The target is a NUDIX domain-containing protein from Pseudonocardiaceae, and the sequence shown may be a single domain of it. Its site combines strands with few bulky side chains, several loops, and helices bearing glutamates and arginines.

Target sequence: MPGQPSSGDPASTTYPADWHATLPGFPVAGGALLFDSDDRLLLVKPVYKAGWEIPGGIAEAGDSPWMTCVREIREELGFDLESGRLLCVDWVPPEPGCRAMLGFVFDGGVLDGELRKSLRPCDPELQAIEFVAPDDLADRCSPRLVRRVTGALRARAAGVTTFMEAGQSVERSW

Starting minibinder: SEKEKLKEVWEKIVEEKKLSSKEELKEGFEKLKRKVPFFYIDGDDGIDEEVREAIRELGEKVQ

Folding the sequences together gives this model.
Amino acid sequence: MPGQPSSGDPASTTYPADWHATLPGFPVAGGALLFDSDDRLLLVKPVYKAGWEIPGGIAEAGDSPWMTCVREIREELGFDLESGRLLCVDWVPPEPGCRAMLGFVFDGGVLDGELRKSLRPCDPELQAIEFVAPDDLADRCSPRLVRRVTGALRARAAGVTTFMEAGQSVERSW
Amino acid sequence: SEKEKLKEVWEKIVEEKKLSSKEELKEGFEKLKRKVPFFYIDGDDGIDEEVREAIRELGEKVQ
């Protein structure tokens, strides 16, 4: 049965050699949870925005979410994150003027005492860094970020990775 | 204001990275533009208007 679907046509010129570039996409962010020895979480304070954030950034062209996380930690905090487990992926819904995005959060582990003592903001965008108890996150961070971090912390404790939308788990707890 | 704070951040970047040539300034500014959105992914209204204005004004100067 001969057919000429939009794909698979050997004589068609409708697909250029770089057809991958015609597919829709959206931004990816990579960030990490970093802990002190008392299970406090490292937050960073941007100079030009109220509220605190986890360290991280937006993927550059060609970067994986993990490469993004490693690069941003080096730029912001001055050290090389060597390994990390993915804790969550959070789909961030579109807003006026903002495309939907995927945020990846990795477990960066407990920082050793020497590193903690030497930490300082290494990026001019950052005003301060601070280790904050999880119970105090709501005083520092937006509600959506608190939900994302809380979900990531639960996934960490359970040894799993979780998927969320707008900081809300789509996985049902039975 | 957030506009003034972002302009101060740019000045610090230029000083700390020792950016001087037109090419270096353009590259550094493009990097700043890509970093700013990360801090706004959890907001309901996108990037603050004052921050958007600062980016536009700085971009005109770097051109």
């Amino acid at each position: 049965m001969p057919g000429q679907p939009s794909s698979g046509d050997p004589a068609s010129t409708t697909y250029p050699a770089d057809w991958h570039a015609t597919l829709p996409g959206f931004p990816v962010a990579g960030g990490a949870l970093l802990f002190d020895s008392d299970d406090r979480l490292l937050l960073v304070k941007p100079v030009y925005k109220a509220g605190w954030e986890i360290p991280g950034g937006i993927a550059e062209a060609g970067d994986s979410p993990w490469m993004t996380c490693v690069r941003e930690i080096r730029e912001e905090l001055g050290f090389d994150l060597e390994s990390g487990r993915l804790l969550c992926v959070d789909w961030v819904p579109p807003e006026p003027g903002c495309r939907a995005m995927l945020g990846f959060v990795f477990d960066g582990g407990v920082l050793d005492g020497e590193l903690r003592k030497s930490l300082r903001p290494c990026d001019p965008e950052l005003q301060a860094i601070e280790f904050v108890a999880p119970d105090d996150l709501a005083d520092r961070c937006s509600p959506r970020l608190v939900r994302r971090v809380t979900g990531a912390l639960r996934a960490r404790a359970a040894g799993v990775t979780t998927f969320m939308e707008a900081g809300q788990s789509v996985e049902r707890s039975w | 204001s957030e506009k003034e704070k972002l302009k101060e951040v740019w000045e610090k970047i230029v000083e700390e990275k020792k950016l001087s040539s037109k090419e270096e300034l353009k590259e550094g500014f493009e990097k700043l533009k890509r970093k700013v959105p990360f801090f706004y992914i959890d907001g309901d209204d996108g990037i603050d208007e004052e921050v958007r204005e600062a980016i536009r004004e700085l971009g005109e100067k770097v051109q």

Every structure and every effect on binding described here is computed, not measured. Each round applies swaps to the working design, the best binder so far. Residues belong to the binder unless marked as the target's.

## Round 1: positions 6, 38 and 39

Problem: What do Leu6→Ala in helix 1 and Phe38→Val and Phe39→Tyr in helix 2 do?

Solution: The variant ranks far lower. In the working design, Leu6 and Phe39 touch target Tyr48, while Phe38 lies across target Ala29 and Pro55 to Ile58. The variant cannot be placed reliably. Smaller side chains may leave gaps, but no single swap can be blamed.

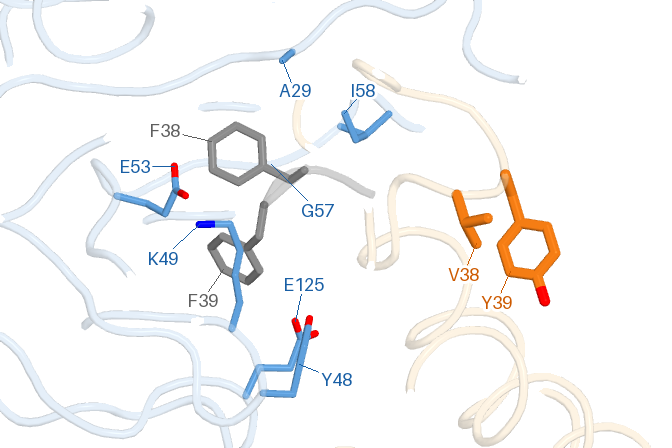
Phe39→Tyr and Phe38→Val are laid onto the earlier pose near target Tyr48 and Ile58, with old side chains gray, new ones orange and target residues blue. These views use one predicted model apiece and draw its polar contacts as dashes; some don't hold up in repeat predictions, and the text doesn't count them.

## Round 2: positions 6, 16 and 39

Problem: How does the binder fare with Leu6→His, Glu16→Asp and Phe39→Gly?

Solution: It comes out far behind in the prediction, with an uncertain pose. Glu16 only grazes target Pro124, so the other swaps are likelier causes. Glycine removes the ring that meets target Pro46, Tyr48 and Glu53, and histidine brings polarity beside that tyrosine.

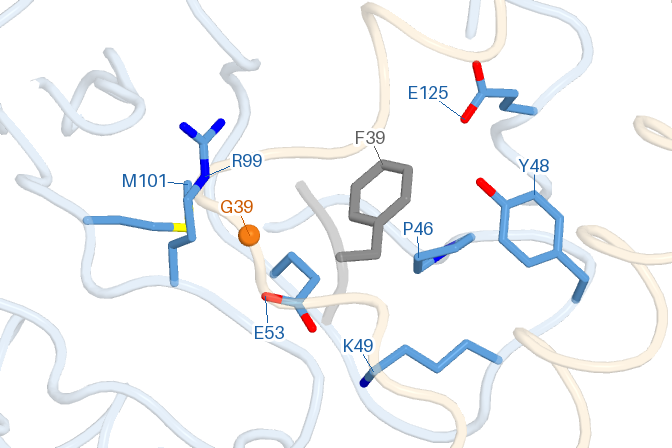
Phe39→Gly is laid onto the earlier pose near target Pro46, Tyr48 and Glu53.

## Round 3: positions 2 and 6

Problem: What follows from Glu2→Phe and Leu6→Ala, both in helix 1?

Solution: The pair is predicted to impair binding greatly. Both original residues rest against target Tyr48, and no dependable pose emerges after the swaps. Every change to Leu6 so far accompanies this result, which suggests that its nonpolar bulk matters.

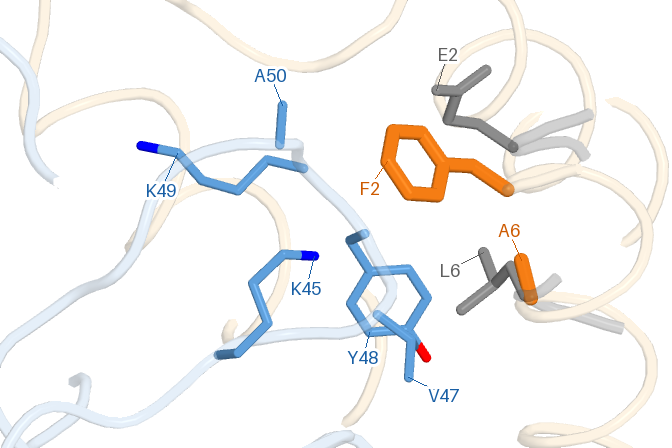
Glu2→Phe and Leu6→Ala appear with target Val47, Tyr48 and Lys49.

## Round 4: positions 2, 16 and 40

Problem: Where do Glu2→Ala, Glu16→Lys and Tyr40→Leu leave the design?

Solution: It ranks far worse. Ala2 and Lys5 are out of contact with target Tyr48, and Leu40 only brushes target Lys49, against which the tyrosine rested. Lys16 gains a hydrogen bond to the backbone of target Cys122, and Lys35 gains salt bridges, but these apparently cannot offset the looser packing.

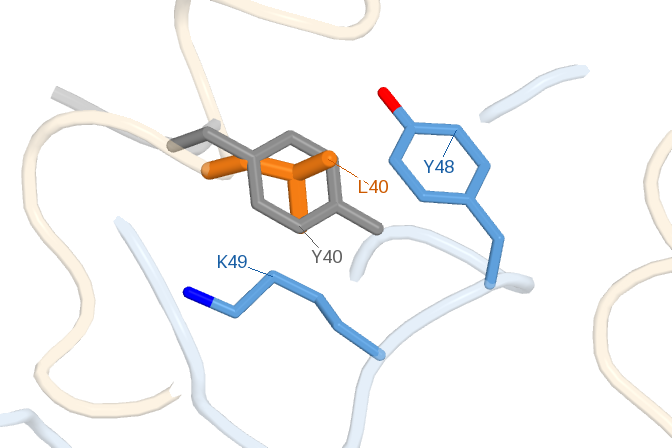
Tyr40→Leu appears beside target Tyr48 and Lys49.

## Round 5: positions 2 and 9

Problem: What is the effect of Glu2→Lys with Val9→Glu in helix 1?

Solution: The prediction is strongly deleterious, and the pose is unresolved. Val9 normally nestles among target Val47, Pro124 and Glu125. A carboxylate there would face nonpolar groups and a like charge, a plausible penalty, although Lys2 may contribute.

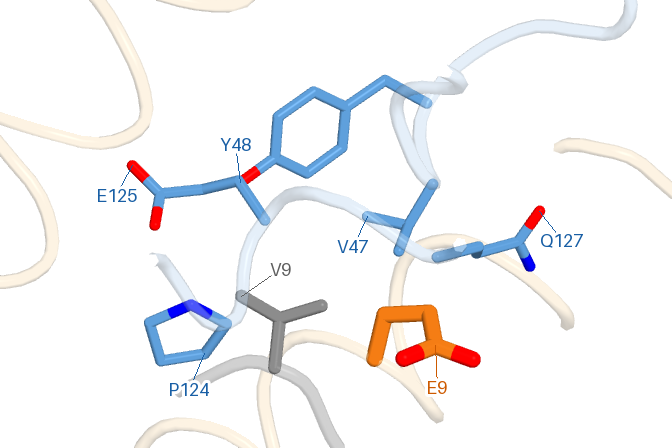
Val9→Glu appears with target Val47, Pro124 and Glu125.

## Round 6: positions 35 and 40

Problem: How does helix 2 respond to Lys35→Phe and Tyr40→Arg?

Solution: The design ranks much lower and has no trustworthy placement. Lys35 forms salt bridges with target Glu72, Glu75 and Asp123, which phenylalanine cannot do. Arginine also puts positive charge at a position next to target Lys49. Either could be costly.

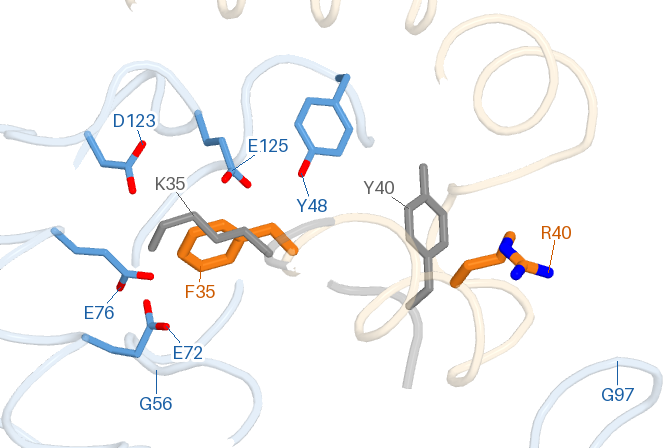
Lys35→Phe and Tyr40→Arg are laid onto the earlier pose near target Tyr48, Glu72 and Asp123.

## Round 7: positions 13 and 41

Problem: What comes of Ile13→Met in helix 1 and Ile41→Asp in the loop after helix 2?

Solution: The variant ranks worse. Met13 keeps the contact with target Pro124. Asp41 trades nonpolar contact with target Met101 for a salt bridge to target Arg148, while approaching the like charge of target Glu53. Phe39 also leaves target Tyr48. The new ion pair seems a poor exchange for the packing.

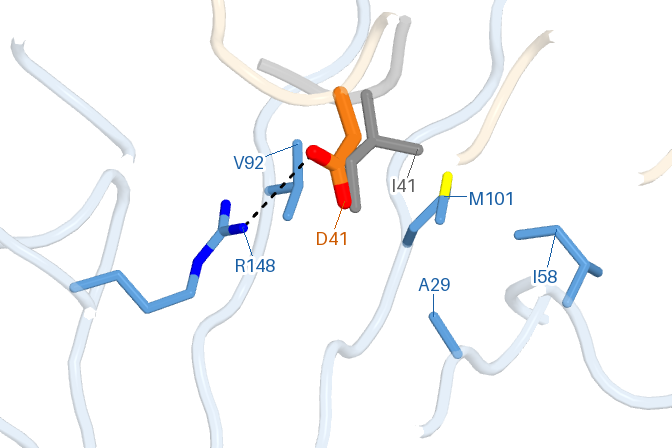
Ile41→Asp appears with target Val92, Met101 and Arg148.

## Round 8: positions 32 and 44

Problem: How do Leu32→Ile in helix 2 and Asp44→Lys in the loop compare with the working design?

Solution: They come out behind in the prediction. Ile32 loses leucine's contact with target Glu125. Lys44 removes a like-charge clash with target Glu95 but gives up the salt bridge to target Arg144. Lys35 changes partners too, so the cause is hard to assign.

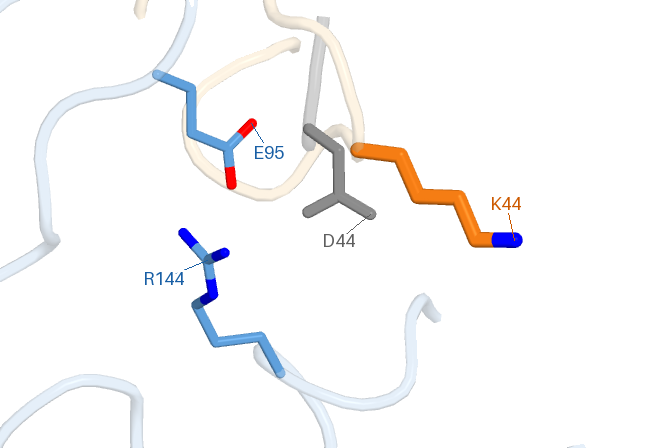
Asp44→Lys appears with target Glu95 and Arg144.

## Round 9: positions 38 and 39

Problem: What happens with Phe38→Ile and Phe39→Gln?

Solution: This pair is predicted to be highly deleterious. Neither new side chain holds a lasting contact, the binder shifts, and Lys31 loses its salt bridge to target Glu75. The adjacent rings appear to anchor helix 2, though their separate shares are unknown.

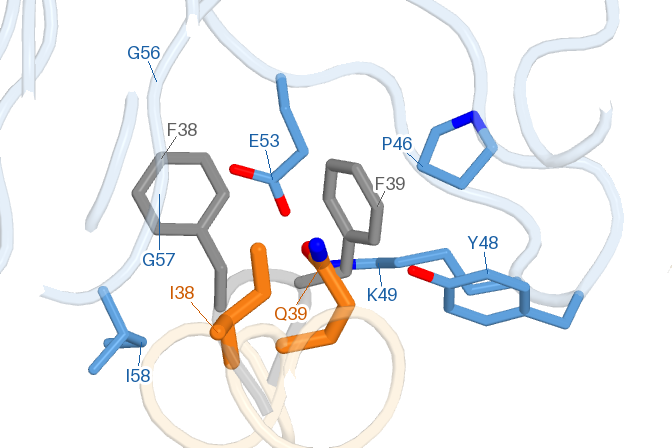
Phe39→Gln and Phe38→Ile appear with target Pro46, Tyr48, Gly57 and Ile58.

## Round 10: positions 7, 12 and 38

Problem: What do Lys7→Leu, Lys12→Arg and Phe38→Tyr bring?

Solution: They are predicted to improve binding, and all enter the working design. Position 7 stays off the interface, and Arg12 touches target Pro124 as lysine did. Tyr38 preserves the ring's contacts and adds hydrogen bonds to the backbone of target Ile54 and Pro55. A hydroxyl meeting exposed backbone is the likeliest explanation, but it is not tested alone.

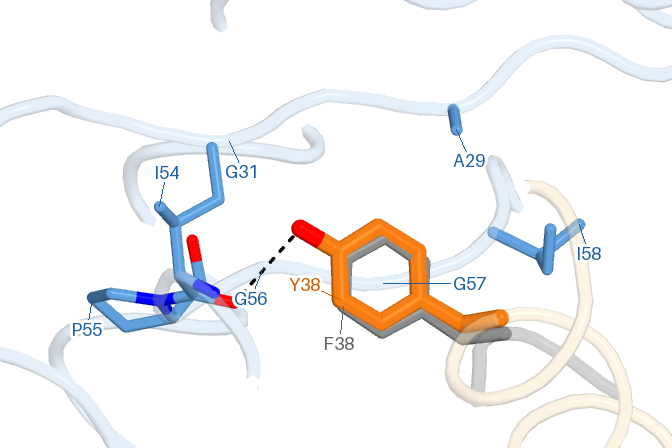
Phe38→Tyr appears with target Ala29 and Ile54 to Ile58.

## Round 11: positions 34 and 44

Problem: Where does the design stand after Arg34→Val and Asp44→Thr?

Solution: It ranks lower. Val34 touches target Ile58 but cannot replace arginine's salt bridge to target Glu60. Thr44 likewise drops the bridge to target Arg144. Losing complementary charge probably outweighs the nonpolar contact.

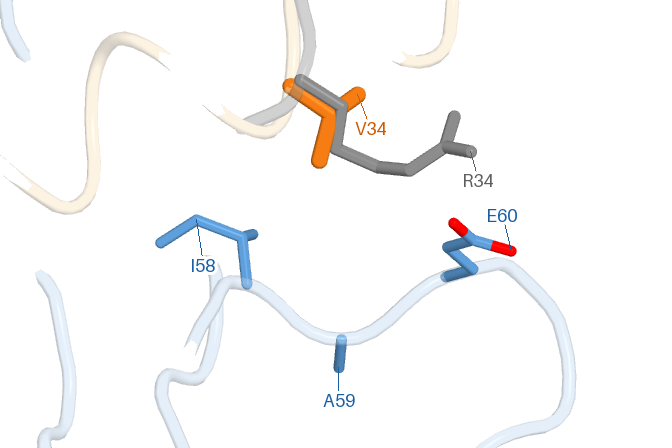
Arg34→Val appears with target Ile58, Ala59 and Glu60.

## Round 12: positions 37 and 40

Problem: What results from Pro37→Ala and Tyr40→Phe in helix 2?

Solution: The variant ranks higher and becomes the working design. Phe40 keeps target Lys49 and also meets target Tyr48, so a ring without a hydroxyl seems to suit this spot. Ala37 only skims target Ile58 and Met101, though replacing proline may ease the helix. Either swap could carry the gain.

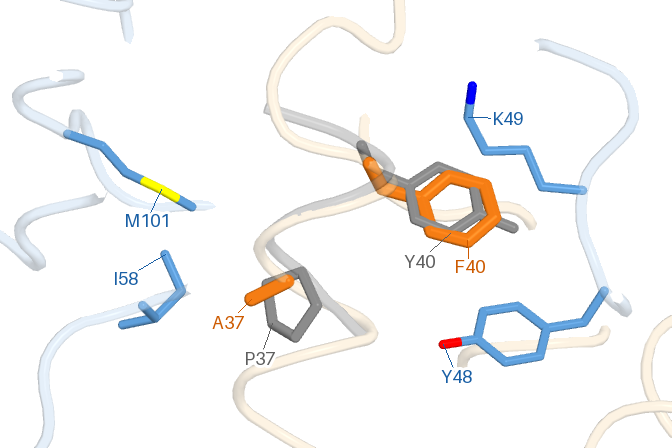
Tyr40→Phe and Pro37→Ala appear with target Tyr48, Lys49, Ile58 and Met101.

## Round 13: positions 36, 40 and 45

Problem: How do Val36→Ile, Phe40→Val and the loop swap Asp45→Asn fare?

Solution: Together they rank worse. Ile36 still meets target Tyr48, and Asn45 hardly reaches target Glu95. Val40 loses both target Tyr48 and Lys49. As with leucine earlier, an aliphatic side chain seems unable to cover what the ring does.

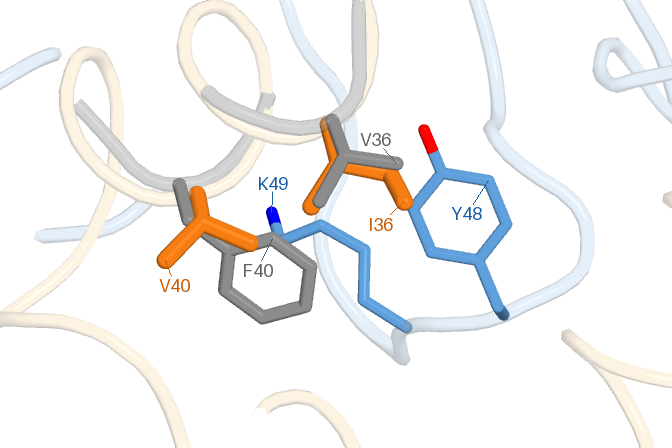
Phe40→Val and Val36→Ile appear beside target Tyr48 and Lys49.

## Round 14: positions 38 and 43

Problem: What is the effect of Tyr38→Leu with Gly43→Ala in the loop?

Solution: It is predicted to be deleterious. Leu38 retains target Gly56 to Ile58 but loses target Ala29, Pro55 and the hydrogen bond to target Ile54. Position 43 stays marginal, so the missing ring and hydroxyl are the likelier cause.

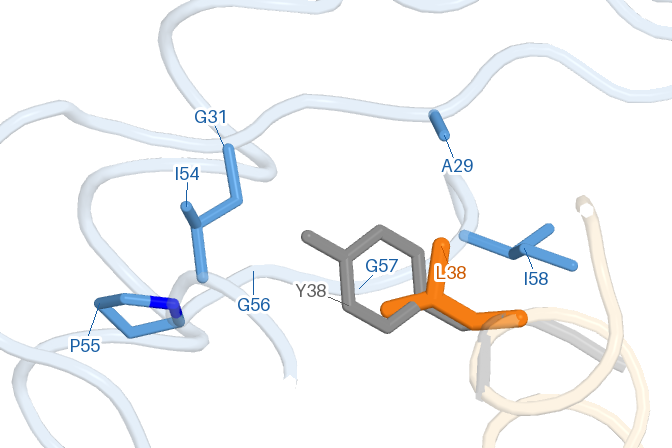
Tyr38→Leu appears with target Ala29 and Ile54 to Ile58.

## Round 15: positions 31, 36 and 38

Problem: What follows from Lys31→Glu, Val36→Trp and Tyr38→Trp, all in helix 2?

Solution: The variant comes out far behind in the prediction. Glu31 gives up salt bridges to target Glu60 and Glu75 and faces like charges at target Glu75, Asp123 and Glu125. Trp36 scarcely meets target Tyr48. Trp38 actually broadens its contacts and bonds to the target backbone, so charge reversal and a poor fit at position 36 are stronger suspects.

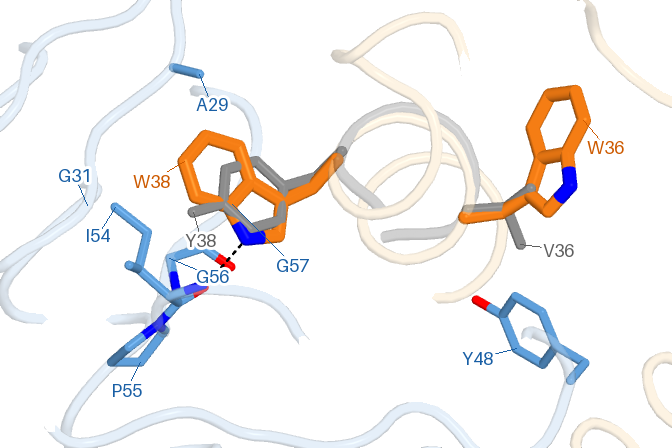
Tyr38→Trp and Val36→Trp appear with target Ala29, Tyr48, Ile54 and Gly56.

## Round 16: positions 45 and 55

Problem: What do Asp45→Lys in the loop and Ile55→Leu in helix 3 change?

Solution: The design ranks better, and both swaps are kept. Lys45 only grazes target Glu95 and Pro96, Leu55 stays away from the target, and Arg12 loses a hydrogen bond to the backbone of target Pro124. The contacts do not explain the gain, though positive charge near target Glu95 might help.

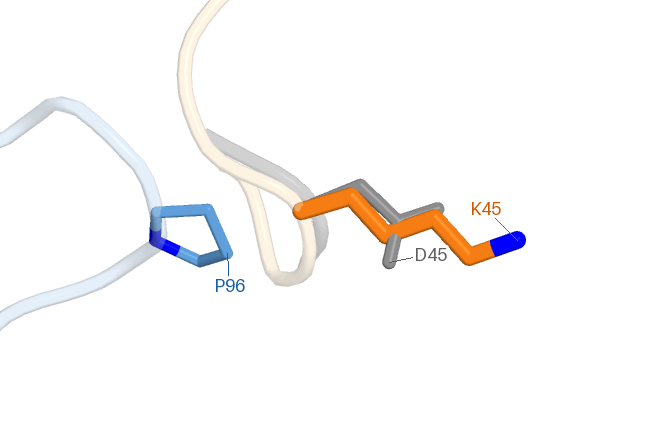
Asp45→Lys appears near target Pro96.

## Round 17: positions 2 and 16

Problem: How does helix 1 take Glu2→Phe and Glu16→Lys?

Solution: The pair is predicted to impair binding. Phe2 keeps contact with target Tyr48, and Val9 gains it, but Leu6 loses it. Lys16 again bonds to the backbone of target Cys122. Displacing Leu6 may be the cost, although the contacts give no clear answer.

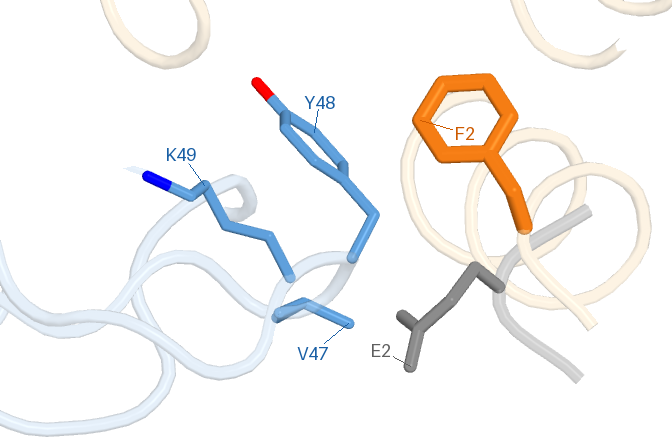
Glu2→Phe appears with target Val47, Tyr48 and Lys49.

## Round 18: positions 16, 32 and 48

Problem: What comes of Glu16→Lys, Leu32→Phe and the loop swap Asp48→Leu?

Solution: The variant ranks lower. Lys16 repeats its hydrogen bond, and Phe32 keeps target Glu125. Leu48 reaches target Cys98 while Ile47 loses it, and Asp42 leaves target Leu145. The loop may be trading contacts without benefit.

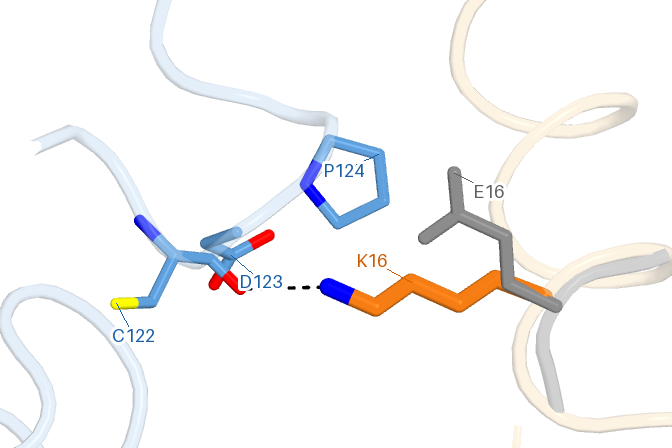
Glu16→Lys appears with target Cys122, Asp123 and Pro124.

## What the target wants

The best design is that of round 16, which ranks far higher than the start and has a confidently predicted interface. It carries Lys7→Leu, Lys12→Arg, Pro37→Ala, Phe38→Tyr, Tyr40→Phe, Asp45→Lys and Ile55→Leu.

Final sequence: SEKEKLLEVWERIVEEKKLSSKEELKEGFEKLKRKVAYFFIDGDKGIDEEVREALRELGEKVQ

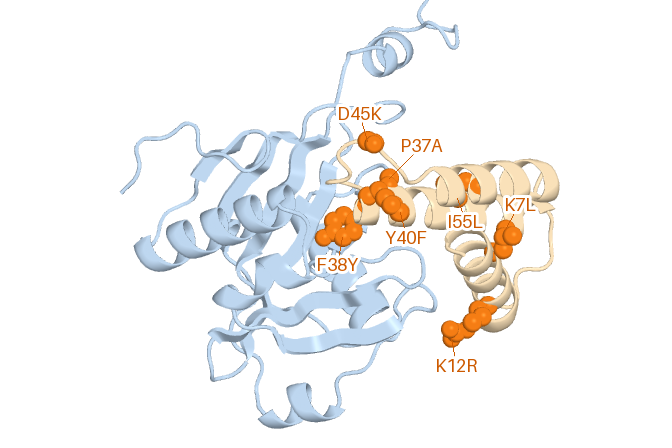
The final complex shows the target in pale blue, the binder in pale orange and side chains that differ from the start as orange spheres.

The predictions favor aromatic residues at the end of helix 2: Tyr38 against the target's glycine-rich strand, bonding to nearby backbone, and Phe39 and Phe40 at the target loop bearing Tyr48. Leu6 and Val36 add nonpolar contact with that tyrosine, joined by Glu2 and Lys5. Val9, Ile13 and Leu32 supply nonpolar side chains near target Pro124 and Glu125, and Ile41 does so at target Val92 and Met101.

They also favor positive charge at positions 31, 34 and 35, facing the target's glutamates, and retain Asp42 opposite target Arg148.

Since swaps always come in groups, the cautions are inferences. The predictions disfavor losing the rings at 38 to 40, replacing Leu6 with a small or polar residue, placing acids at 9, 31 or 41, removing the charges at 34 and 35, replacing Asp44, and putting tryptophan at 36. An added hydrogen bond, like that of Lys16, is not enough by itself to expect a better binder.